# Nanobody variants against the MTTase N-terminal domain

The target is the MTTase N-terminal domain of Staphylococcus aureus tRNA-2-methylthio-N(6)-dimethylallyladenosine synthase: RTFLIKTYGCQMNAHDTEVIAGILEALGYQATTDINTADVILINTCAIRENAENKVFSEIGNLKHLKKERPDILIGVCGCMSQEESVVNKILKSYQNVDMIFGTHNIHHLPEILEEAYL

The starting binder is a 124-residue nanobody: DVQLVESGGGLVQPGGSLRLSCAASGFTRRPAVMSWFRQAPGKEREFIGAISWSGRPLYYAVSEKGRFTISRDNSKNTLYLQMNSLRPEDTAVYYCAALTKTLYFDLFNAWEYWGQGTLVTVSS

Backbone model:
Amino acid sequence: RTFLIKTYGCQMNAHDTEVIAGILEALGYQATTDINTADVILINTCAIRENAENKVFSEIGNLKHLKKERPDILIGVCGCMSQEESVVNKILKSYQNVDMIFGTHNIHHLPEILEEAYL
Amino acid sequence: DVQLVESGGGLVQPGGSLRLSCAASGFTRRPAVMSWFRQAPGKEREFIGAISWSGRPLYYAVSEKGRFTISRDNSKNTLYLQMNSLRPEDTAVYYCAALTKTLYFDLFNAWEYWGQGTLVTVSS
């Protein structure tokens, strides 16, 4: 199984990307650069400005076609942007292709999050 | 259409027990996370706890000191809240909520579906 992490926003969340990748590698996942073959796609976000948020939502929307082609892929949103109630509510309402949402304080729960998402 | 329907509320003496139920129906995707909230008169809505599809408690309010237990029965699509050692300050409307996505965060007001609530009154 493979994963791809797309990192958006500030330099602060690059460390979180490294931590997330380490957890996934410990679970037996391999990093890929090919979004079309990835089994797990994570959008790691830190939206400091409104135009960065719109870019993130556009990227999530672009992943809808992958879910149609490969229904078993998991799409997740994490990072500091996912800690905002308005952002989470928008994802819940408008982006049904997202399977997982977790904040920066919950990165260490990723193994459990994955287990529940696969049920 | 999705419905969450709470039941089991009522009048109970201090020190008593109640079991609340929340019947879930109309989901096309399983309710991956379900939760209980309560709202006392004049107060903000308070998160009690949440439970995953597999039955794992995800979070619970420490203020309850183990008096409340959340469980779910997926074969009946029903969420439960067992409340023991009830006190007058537990008087509130109790709400069920649900999500179809796996969420792990501390944002307790970001829920897709809500029930209508069931009133619990604890009074002598």
């Amino acid at each position: 199984r493979t994963f791809l992490i797309k990192t958006y926003g500030c330099q602060m969340n690059a460390h979180d990307t490294e931590v997330i990748a380490g957890i996934l590698e410990a679970l037996g996942y391999q990093a890929t650069t090919d979004i079309n073959t990835a089994d797990v796609i994570l959008i790691n976000t830190c939206a400091i400005r409104e135009n960065a948020e719109n870019k993130v939502f556009s990227e999530i929307g672009n992943l809808k076609h992958l879910k149609k082609e490969r229904p078993d892929i998991l799409i997740g949103v994490c990072g500091c942007m996912s800690q905002e109630e308005s952002v989470v509510n928008k994802i819940l309402k408008s982006y049904q292709n997202v399977d997982m949402i977790f904040g920066t304080h919950n990165i260490h729960h990723l193994p459990e999050i994955l287990e529940e998402a696969y049920l | 259409d999705v419905q969450l329907v709470e039941s089991g509320g009522g009048l109970v003496q201090p020190g008593g027990s109640l079991r609340l139920s929340c019947a879930a129906s109309g989901f096309t995707r399983r309710p991956a996370v379900m939760s209980w909230f309560r709202q006392a008169p004049g107060k903000e809505r308070e998160f009690i706890g949440a439970i995953s599809w597999s039955g794992r408690p995800l979070y619970y309010a420490v203020s309850e000191k183990g008096r409340f237990t959340i469980s779910r029965d997926n074969s009946k699509n029903t969420l439960y809240l067992q409340m023991n050692s009830l006190r007058p300050e537990d008087t509130a409307v109790y709400y069920c909520a649900a999500l179809t996505k796996t969420l792990y965060f501390d944002l307790f007001n970001a829920w897709e579906y809500w029930g209508q609530g069931t009133l619990v009154t604890v009074s002598s």

The target site centres on a strand, Met100 to Phe102. One helical stretch offers hydrophobic Val88 and Leu92, while another carries acidic Glu112, Glu115 and Glu116 and leads to Leu119. Numbering is sequential along each chain, with no antibody scheme.

All structures here are modelled, so read every binding outcome as a prediction. Mutations are always in the binder, and each mutant is compared with its parent, the best design so far.

1. The predicted effect of p.Arg30Ser with p.Phe105Thr is reduced target engagement. In the parent, CDR1's Arg30 hydrogen-bonds to the target's Glu116 backbone and rests against Leu119, while CDR3's Phe105 meets target Val88. The mutant cannot be placed reliably, and neither mutation can be singled out.

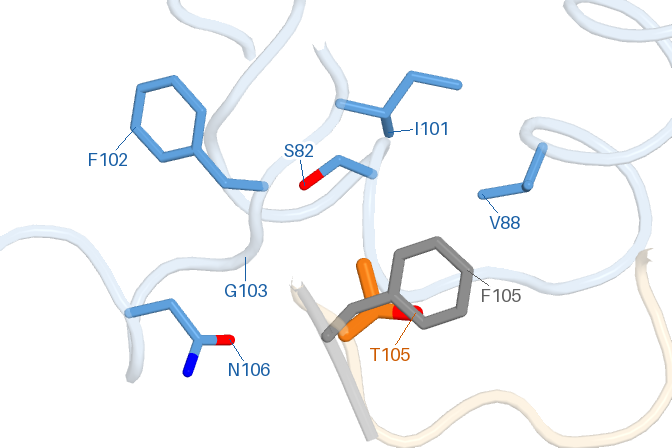
The p.Phe105Thr site, with the old side chain gray, the new one orange, and target residues including Val88, Ile101 and Phe102 blue. Dashes in these pictures mark polar contacts in a single prediction; the text counts only contacts that most of the models share.

2. Predicted affinity for p.Arg56Lys with p.Leu107Thr goes up, making this the new parent. In CDR2, Lys56 keeps only the salt bridge to target Glu115, and Thr107 gives up leucine's packing against target Gln83 and Glu84. These losses hardly explain a gain, but the binder also shifts, bringing its Thr102 against target Leu92 and Ile101.

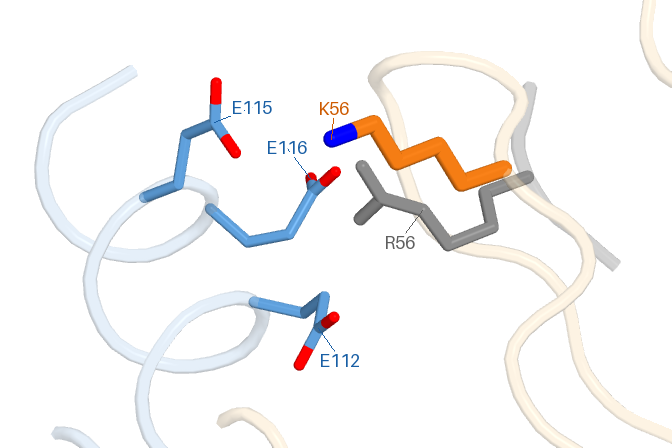
The p.Arg56Lys site with target Glu112, Glu115 and Glu116.

3. With p.Phe105Thr and p.Thr107Leu, the modelled interaction is probably disfavoured, and the parent stays. Thr105 settles against target Ile101 and Phe102, and Leu107 against target Gln83 to Glu85 and Val88. However, the pose moves and binder Thr102 loses its recent contacts, which may offset the added packing.

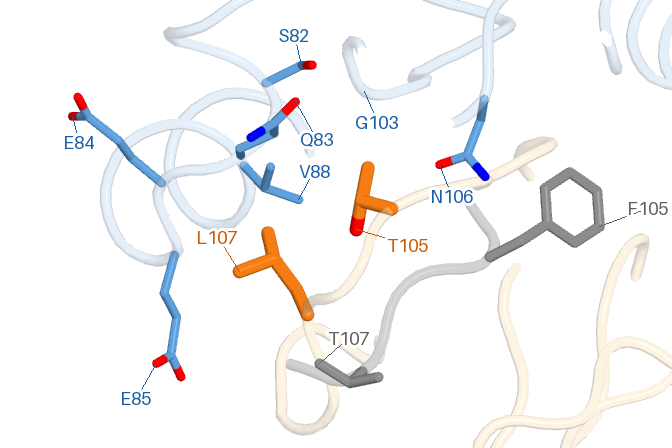
The p.Thr107Leu and p.Phe105Thr sites with target residues including Gln83, Glu84 and Val88.

4. Together, p.Ser52Asp and p.Ser54Asn sharply reduce predicted engagement. Both CDR2 serines hydrogen-bond to target Glu116 in the parent, and the mutant has no dependable pose. Placing aspartate beside that acid while also changing the neighbouring donor may be too disruptive.

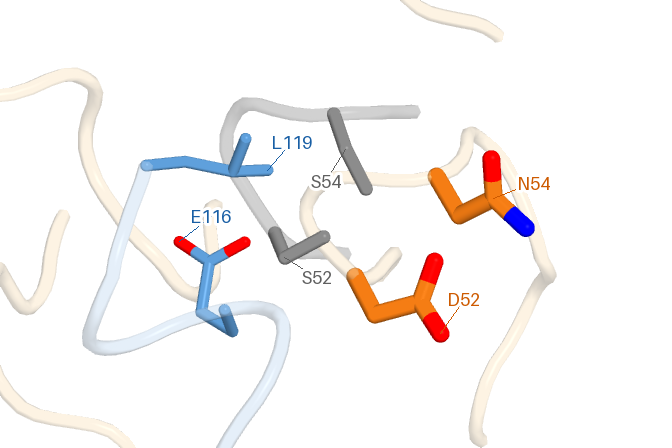
The p.Ser54Asn and p.Ser52Asp sites with target Glu116 and Leu119.

5. Predicted affinity for p.Ser52Tyr with p.Asn109Glu stays about the same, so neither is kept. Tyr52 trades serine's hydrogen bond to target Glu116 for one to target Glu112 and lies against both in a shifted pose. Glu109 puts a negative charge near target Glu85, so a gain and a penalty may cancel.

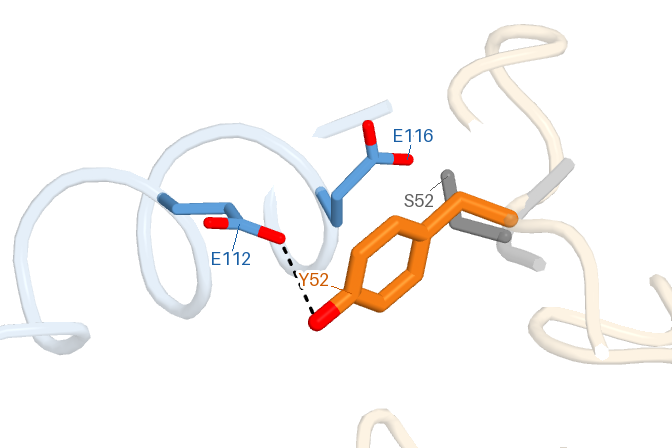
The p.Ser52Tyr site with target Glu112 and Glu116.

6. With p.Lys56Arg and p.Thr102Val, interaction is predicted to be favoured, and both carry forward. Arg56 again bridges target Glu115 and Glu116. As the pose shifts, Val102 takes over from binder Leu103 in pairing with the backbone of target Asp99 and Ile101, and nestles against target Ile113, Glu116 and Ala117. Valine replaces threonine's hydroxyl with a methyl, which plausibly suits this largely nonpolar spot, though either mutation could drive the gain.

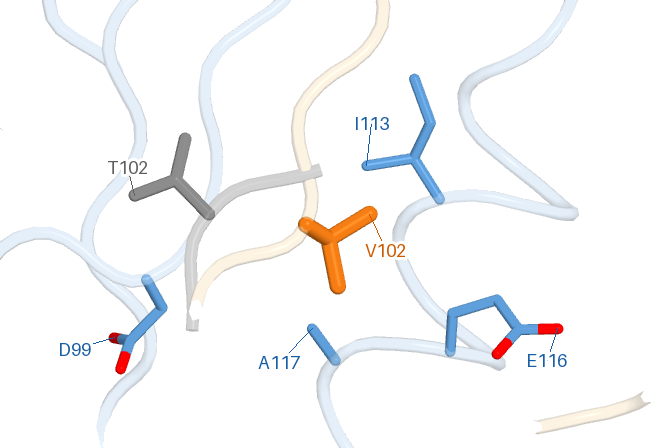
The p.Thr102Val site with target Asp99, Ile113, Glu116 and Ala117, the old binder overlaid on the new pose.

7. The computed effect of p.Trp53Arg with p.Glu112Gln is a large drop in engagement. The parent's Trp53 covers target Leu119, and the binder's own Glu112 leans on target Leu92. Swapping an aromatic ring for a charge could spoil hydrophobic packing, but there is no trustworthy pose to check.

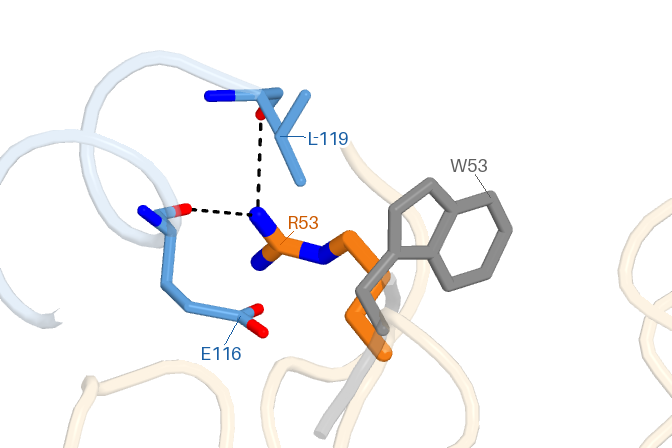
The p.Trp53Arg site with target Glu116 and Leu119.

8. Predicted affinity for p.Arg30Tyr with p.Asp106Ser goes down steeply, leaving the pose uncertain. The parent's Asp106 only grazes target His105 and Asn106, whereas Arg30 hydrogen-bonds to the backbone of target Glu116 and Leu119. Losing arginine's several donors seems the likelier cause.

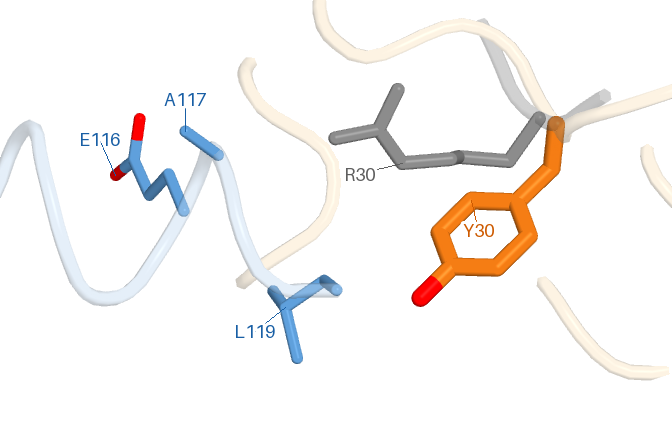
The p.Arg30Tyr site with target Glu116, Ala117 and Leu119.

9. With p.Asp106Leu alone, the modelled interaction is essentially unaffected, and the parent stays. Leucine finds a hydrophobic partner in target Val88, while binder Arg56 exchanges its salt bridges to target Glu115 and Glu116 for one to target Glu112. Contacts rearrange without evident profit.

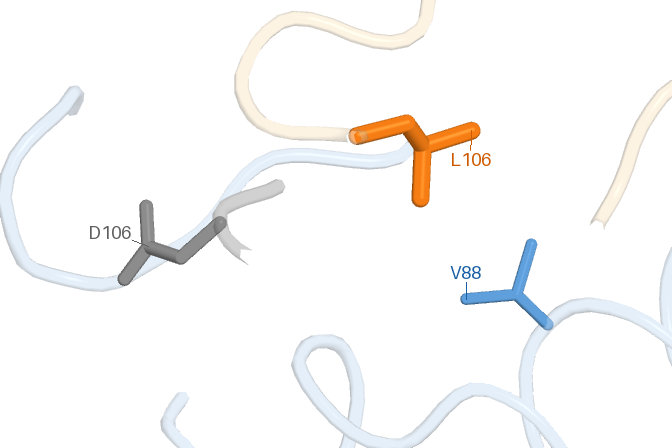
The p.Asp106Leu site with target Val88, the old binder overlaid on the new pose.

10. Predicted engagement after p.Ser52Gly is comparable to that of the parent, which is retained. Glycine loses the hydrogen bond to target Glu116 and scarcely reaches that residue. The Ser52 hydroxyl therefore looks dispensable.

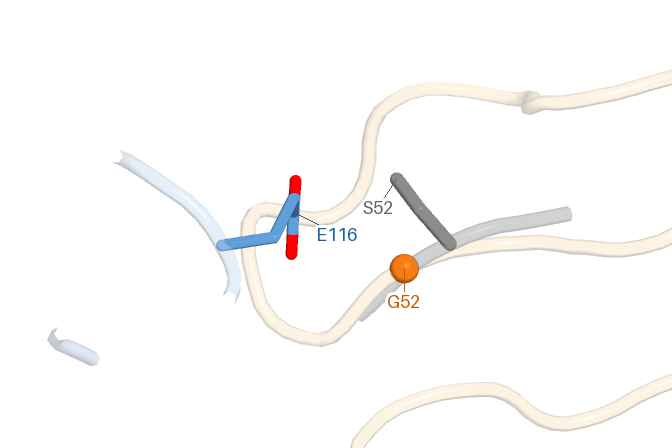
The p.Ser52Gly site with target Glu116.

11. Predicted affinity for p.Phe108Asn with p.Glu112Tyr falls a long way. In the parent's CDR3, Phe108 spreads across target Gln83 to Glu85 and Val88, and binder Glu112 meets target Leu92. Small, polar asparagine is unlikely to replace that ring, although no reliable pose emerges to separate the two effects.

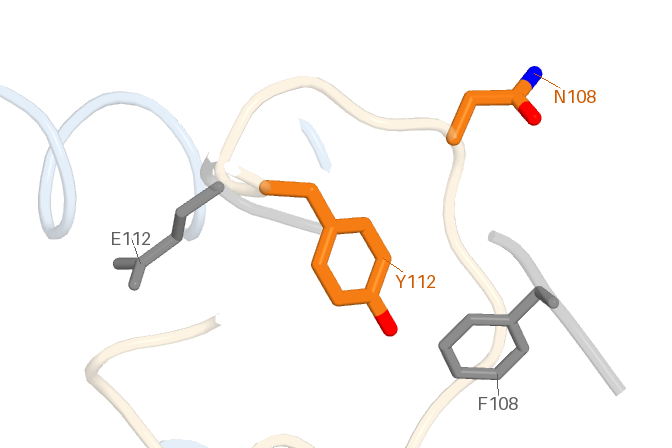
The p.Phe108Asn and p.Glu112Tyr sites, the old binder overlaid on the new pose, with no target residue near enough to draw.

12. With p.Arg56Glu and p.Lys101Val, interaction is expected to be largely unaffected, and neither is kept. Glu56 replaces salt bridges with a like charge near target Glu112 and Glu116. Val101 loses lysine's hydrogen bond to target Gln96 but adds packing against target Met100 and Ile101, which may compensate.

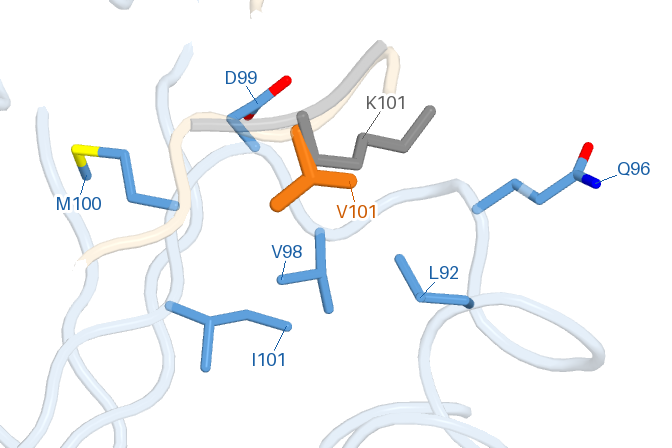
The p.Lys101Val site with target residues including Leu92, Gln96, Met100 and Ile101.

13. The predicted effect of p.Phe105Thr alone is improved engagement, giving a new parent. Phe105 only brushes target Val88 and Asn106, whereas threonine fits against target Ile101 and Phe102. A compact, branched side chain seems to suit this strand. The same mutation appears in mutants 1 and 3, where its companions or a different parent may mask the benefit.

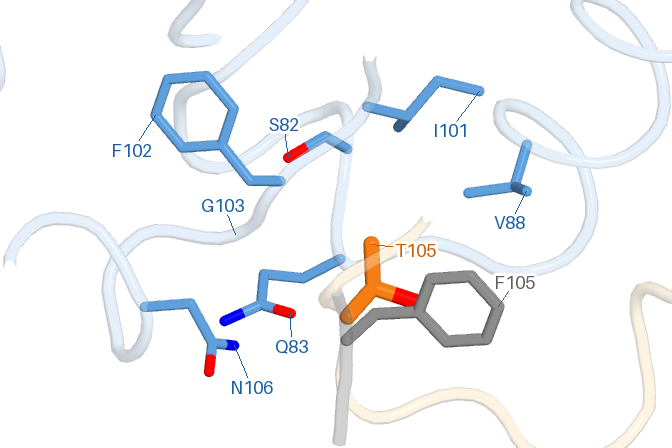
The p.Phe105Thr site with target residues including Val88, Ile101, Phe102 and Asn106.

14. Predicted affinity for p.Ser52Arg with p.Leu103Tyr holds about level, so the parent stands. Despite its complementary charge, Arg52 hardly contacts target Glu116, and serine's hydrogen bond is gone. Tyr103 keeps leucine's contact with target Ile101 and adds target Val88, perhaps balancing the changes in CDR2.

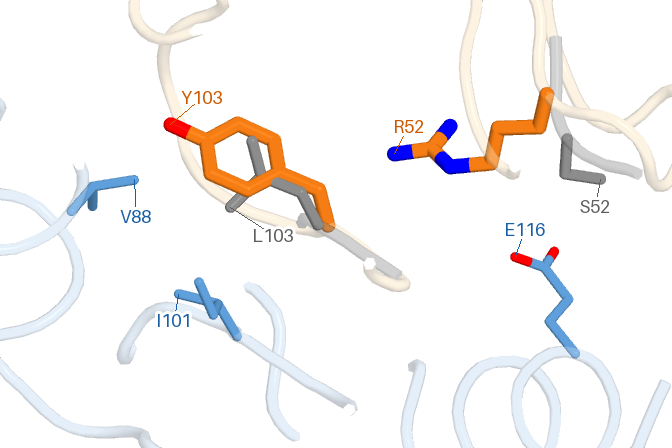
The p.Leu103Tyr and p.Ser52Arg sites with target Val88, Ile101 and Glu116.

15. With p.Arg30Ser and p.Asn109Glu, the computed interaction is disfavoured. Ser30 loses arginine's hydrogen bonds to the backbone of target Glu116 and Leu119, presumably because it is too short. Position 109 only skims target Glu85 before and after, so suspicion falls on position 30.

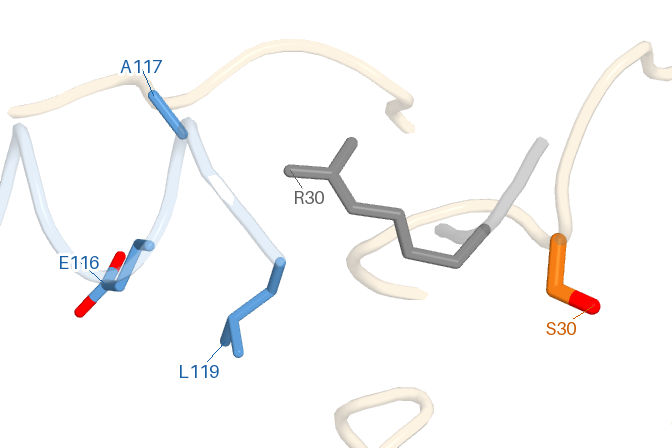
The p.Arg30Ser site with target Glu116, Ala117 and Leu119.

16. Combining p.Arg30Ser with p.Ala110Ile greatly reduces predicted engagement. Ser30 again finds no lasting partner, and binder residues 52 to 54 lose hydrogen bonds to target Glu116. Ile110 meets target Asn89 in place of alanine's partner, Val88, which apparently cannot make up for those losses.

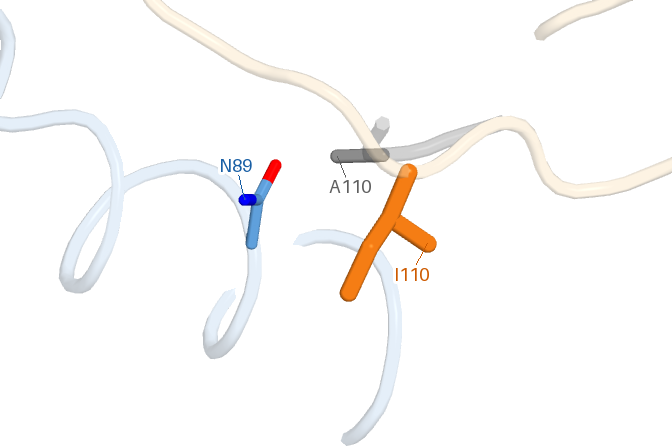
The p.Ala110Ile site with target Asn89, the old binder overlaid on the new pose.

17. Predicted affinity for p.Ser52Phe with p.Ala110Ile goes up, and both join the parent. Phe52 lies against target Glu116 without serine's hydrogen bond. With Arg30 present this time, Ile110 keeps target Val88 and also reaches target Glu85. Larger nonpolar side chains may bury more surface, though their separate shares are unknown.

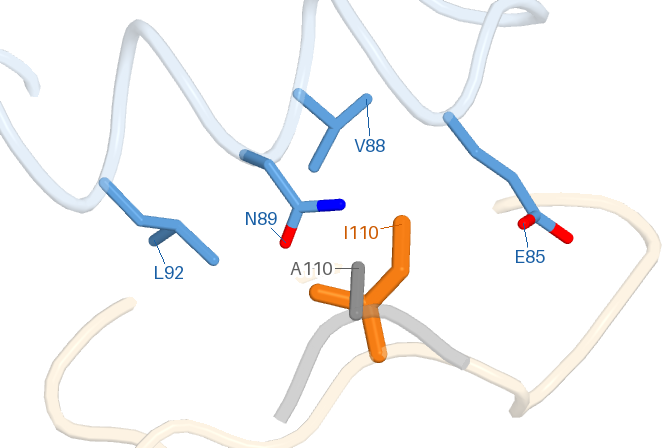
The p.Ala110Ile site with target Glu85, Val88, Asn89 and Leu92.

18. With p.Phe52Tyr and p.Arg56Lys, interaction is predicted to be disfavoured. Tyr52 adds a hydrogen bond to target Glu112, but Lys56 loses arginine's packing there and its salt bridge to target Glu116. That trade may be poor in this setting, although mutant 2 shows that lysine can be accommodated.

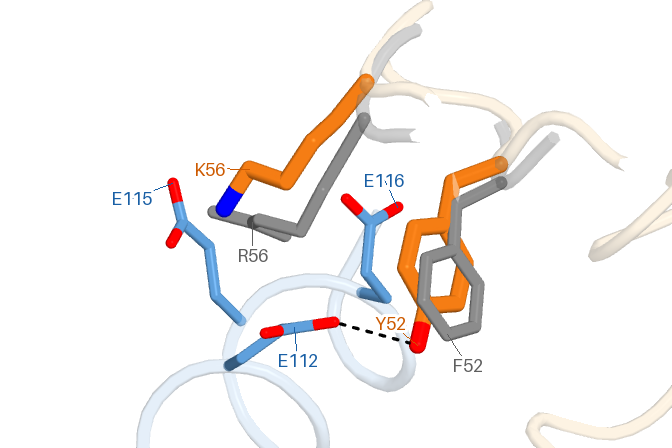
The p.Arg56Lys and p.Phe52Tyr sites with target Glu112, Glu115 and Glu116.

The best design overall is mutant 17, which has a confidently modelled interface and is predicted to bind far better than the start. It carries p.Ser52Phe, p.Thr102Val, p.Phe105Thr, p.Leu107Thr and p.Ala110Ile: DVQLVESGGGLVQPGGSLRLSCAASGFTRRPAVMSWFRQAPGKEREFIGAIFWSGRPLYYAVSEKGRFTISRDNSKNTLYLQMNSLRPEDTAVYYCAALTKVLYTDTFNIWEYWGQGTLVTVSS

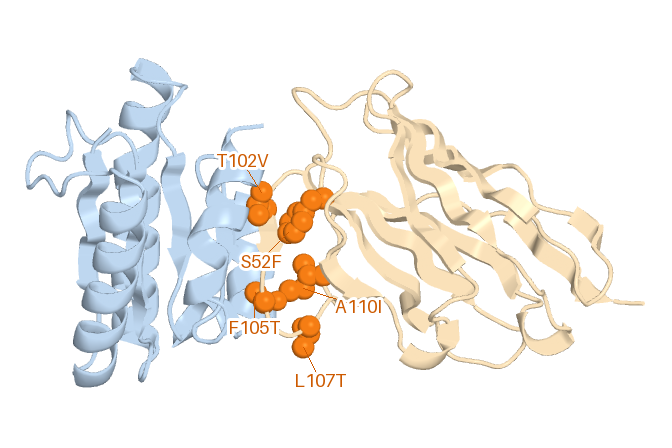
The final complex, with the target pale blue, the binder pale orange, and side chains that differ from the start as orange spheres.

The predictions favour a CDR3 that pairs backbone to backbone with the target's central strand through Val102 and Tyr104, with both side chains against target Ile113. Hydrophobic Leu103 and Ile110 in the binder cover target Val88. At binder position 105, compact threonine is preferred to phenylalanine, the only gain traced to a single mutation.

At the target's acidic helix and chain end, the models favour a long hydrogen-bond donor, Arg30, supported by aromatic residues at binder positions 52 and 53, a small donor at 54 and arginine at 56. Positions 52 and 56 tolerate some variety. Above all, the predictions argue against replacing Arg30, since every mutant lacking it fares worse. They also caution against pairing Asp52 with Asn54 or disturbing the binder's Trp53, Phe108 or Glu112, though all these warnings rest on double mutants.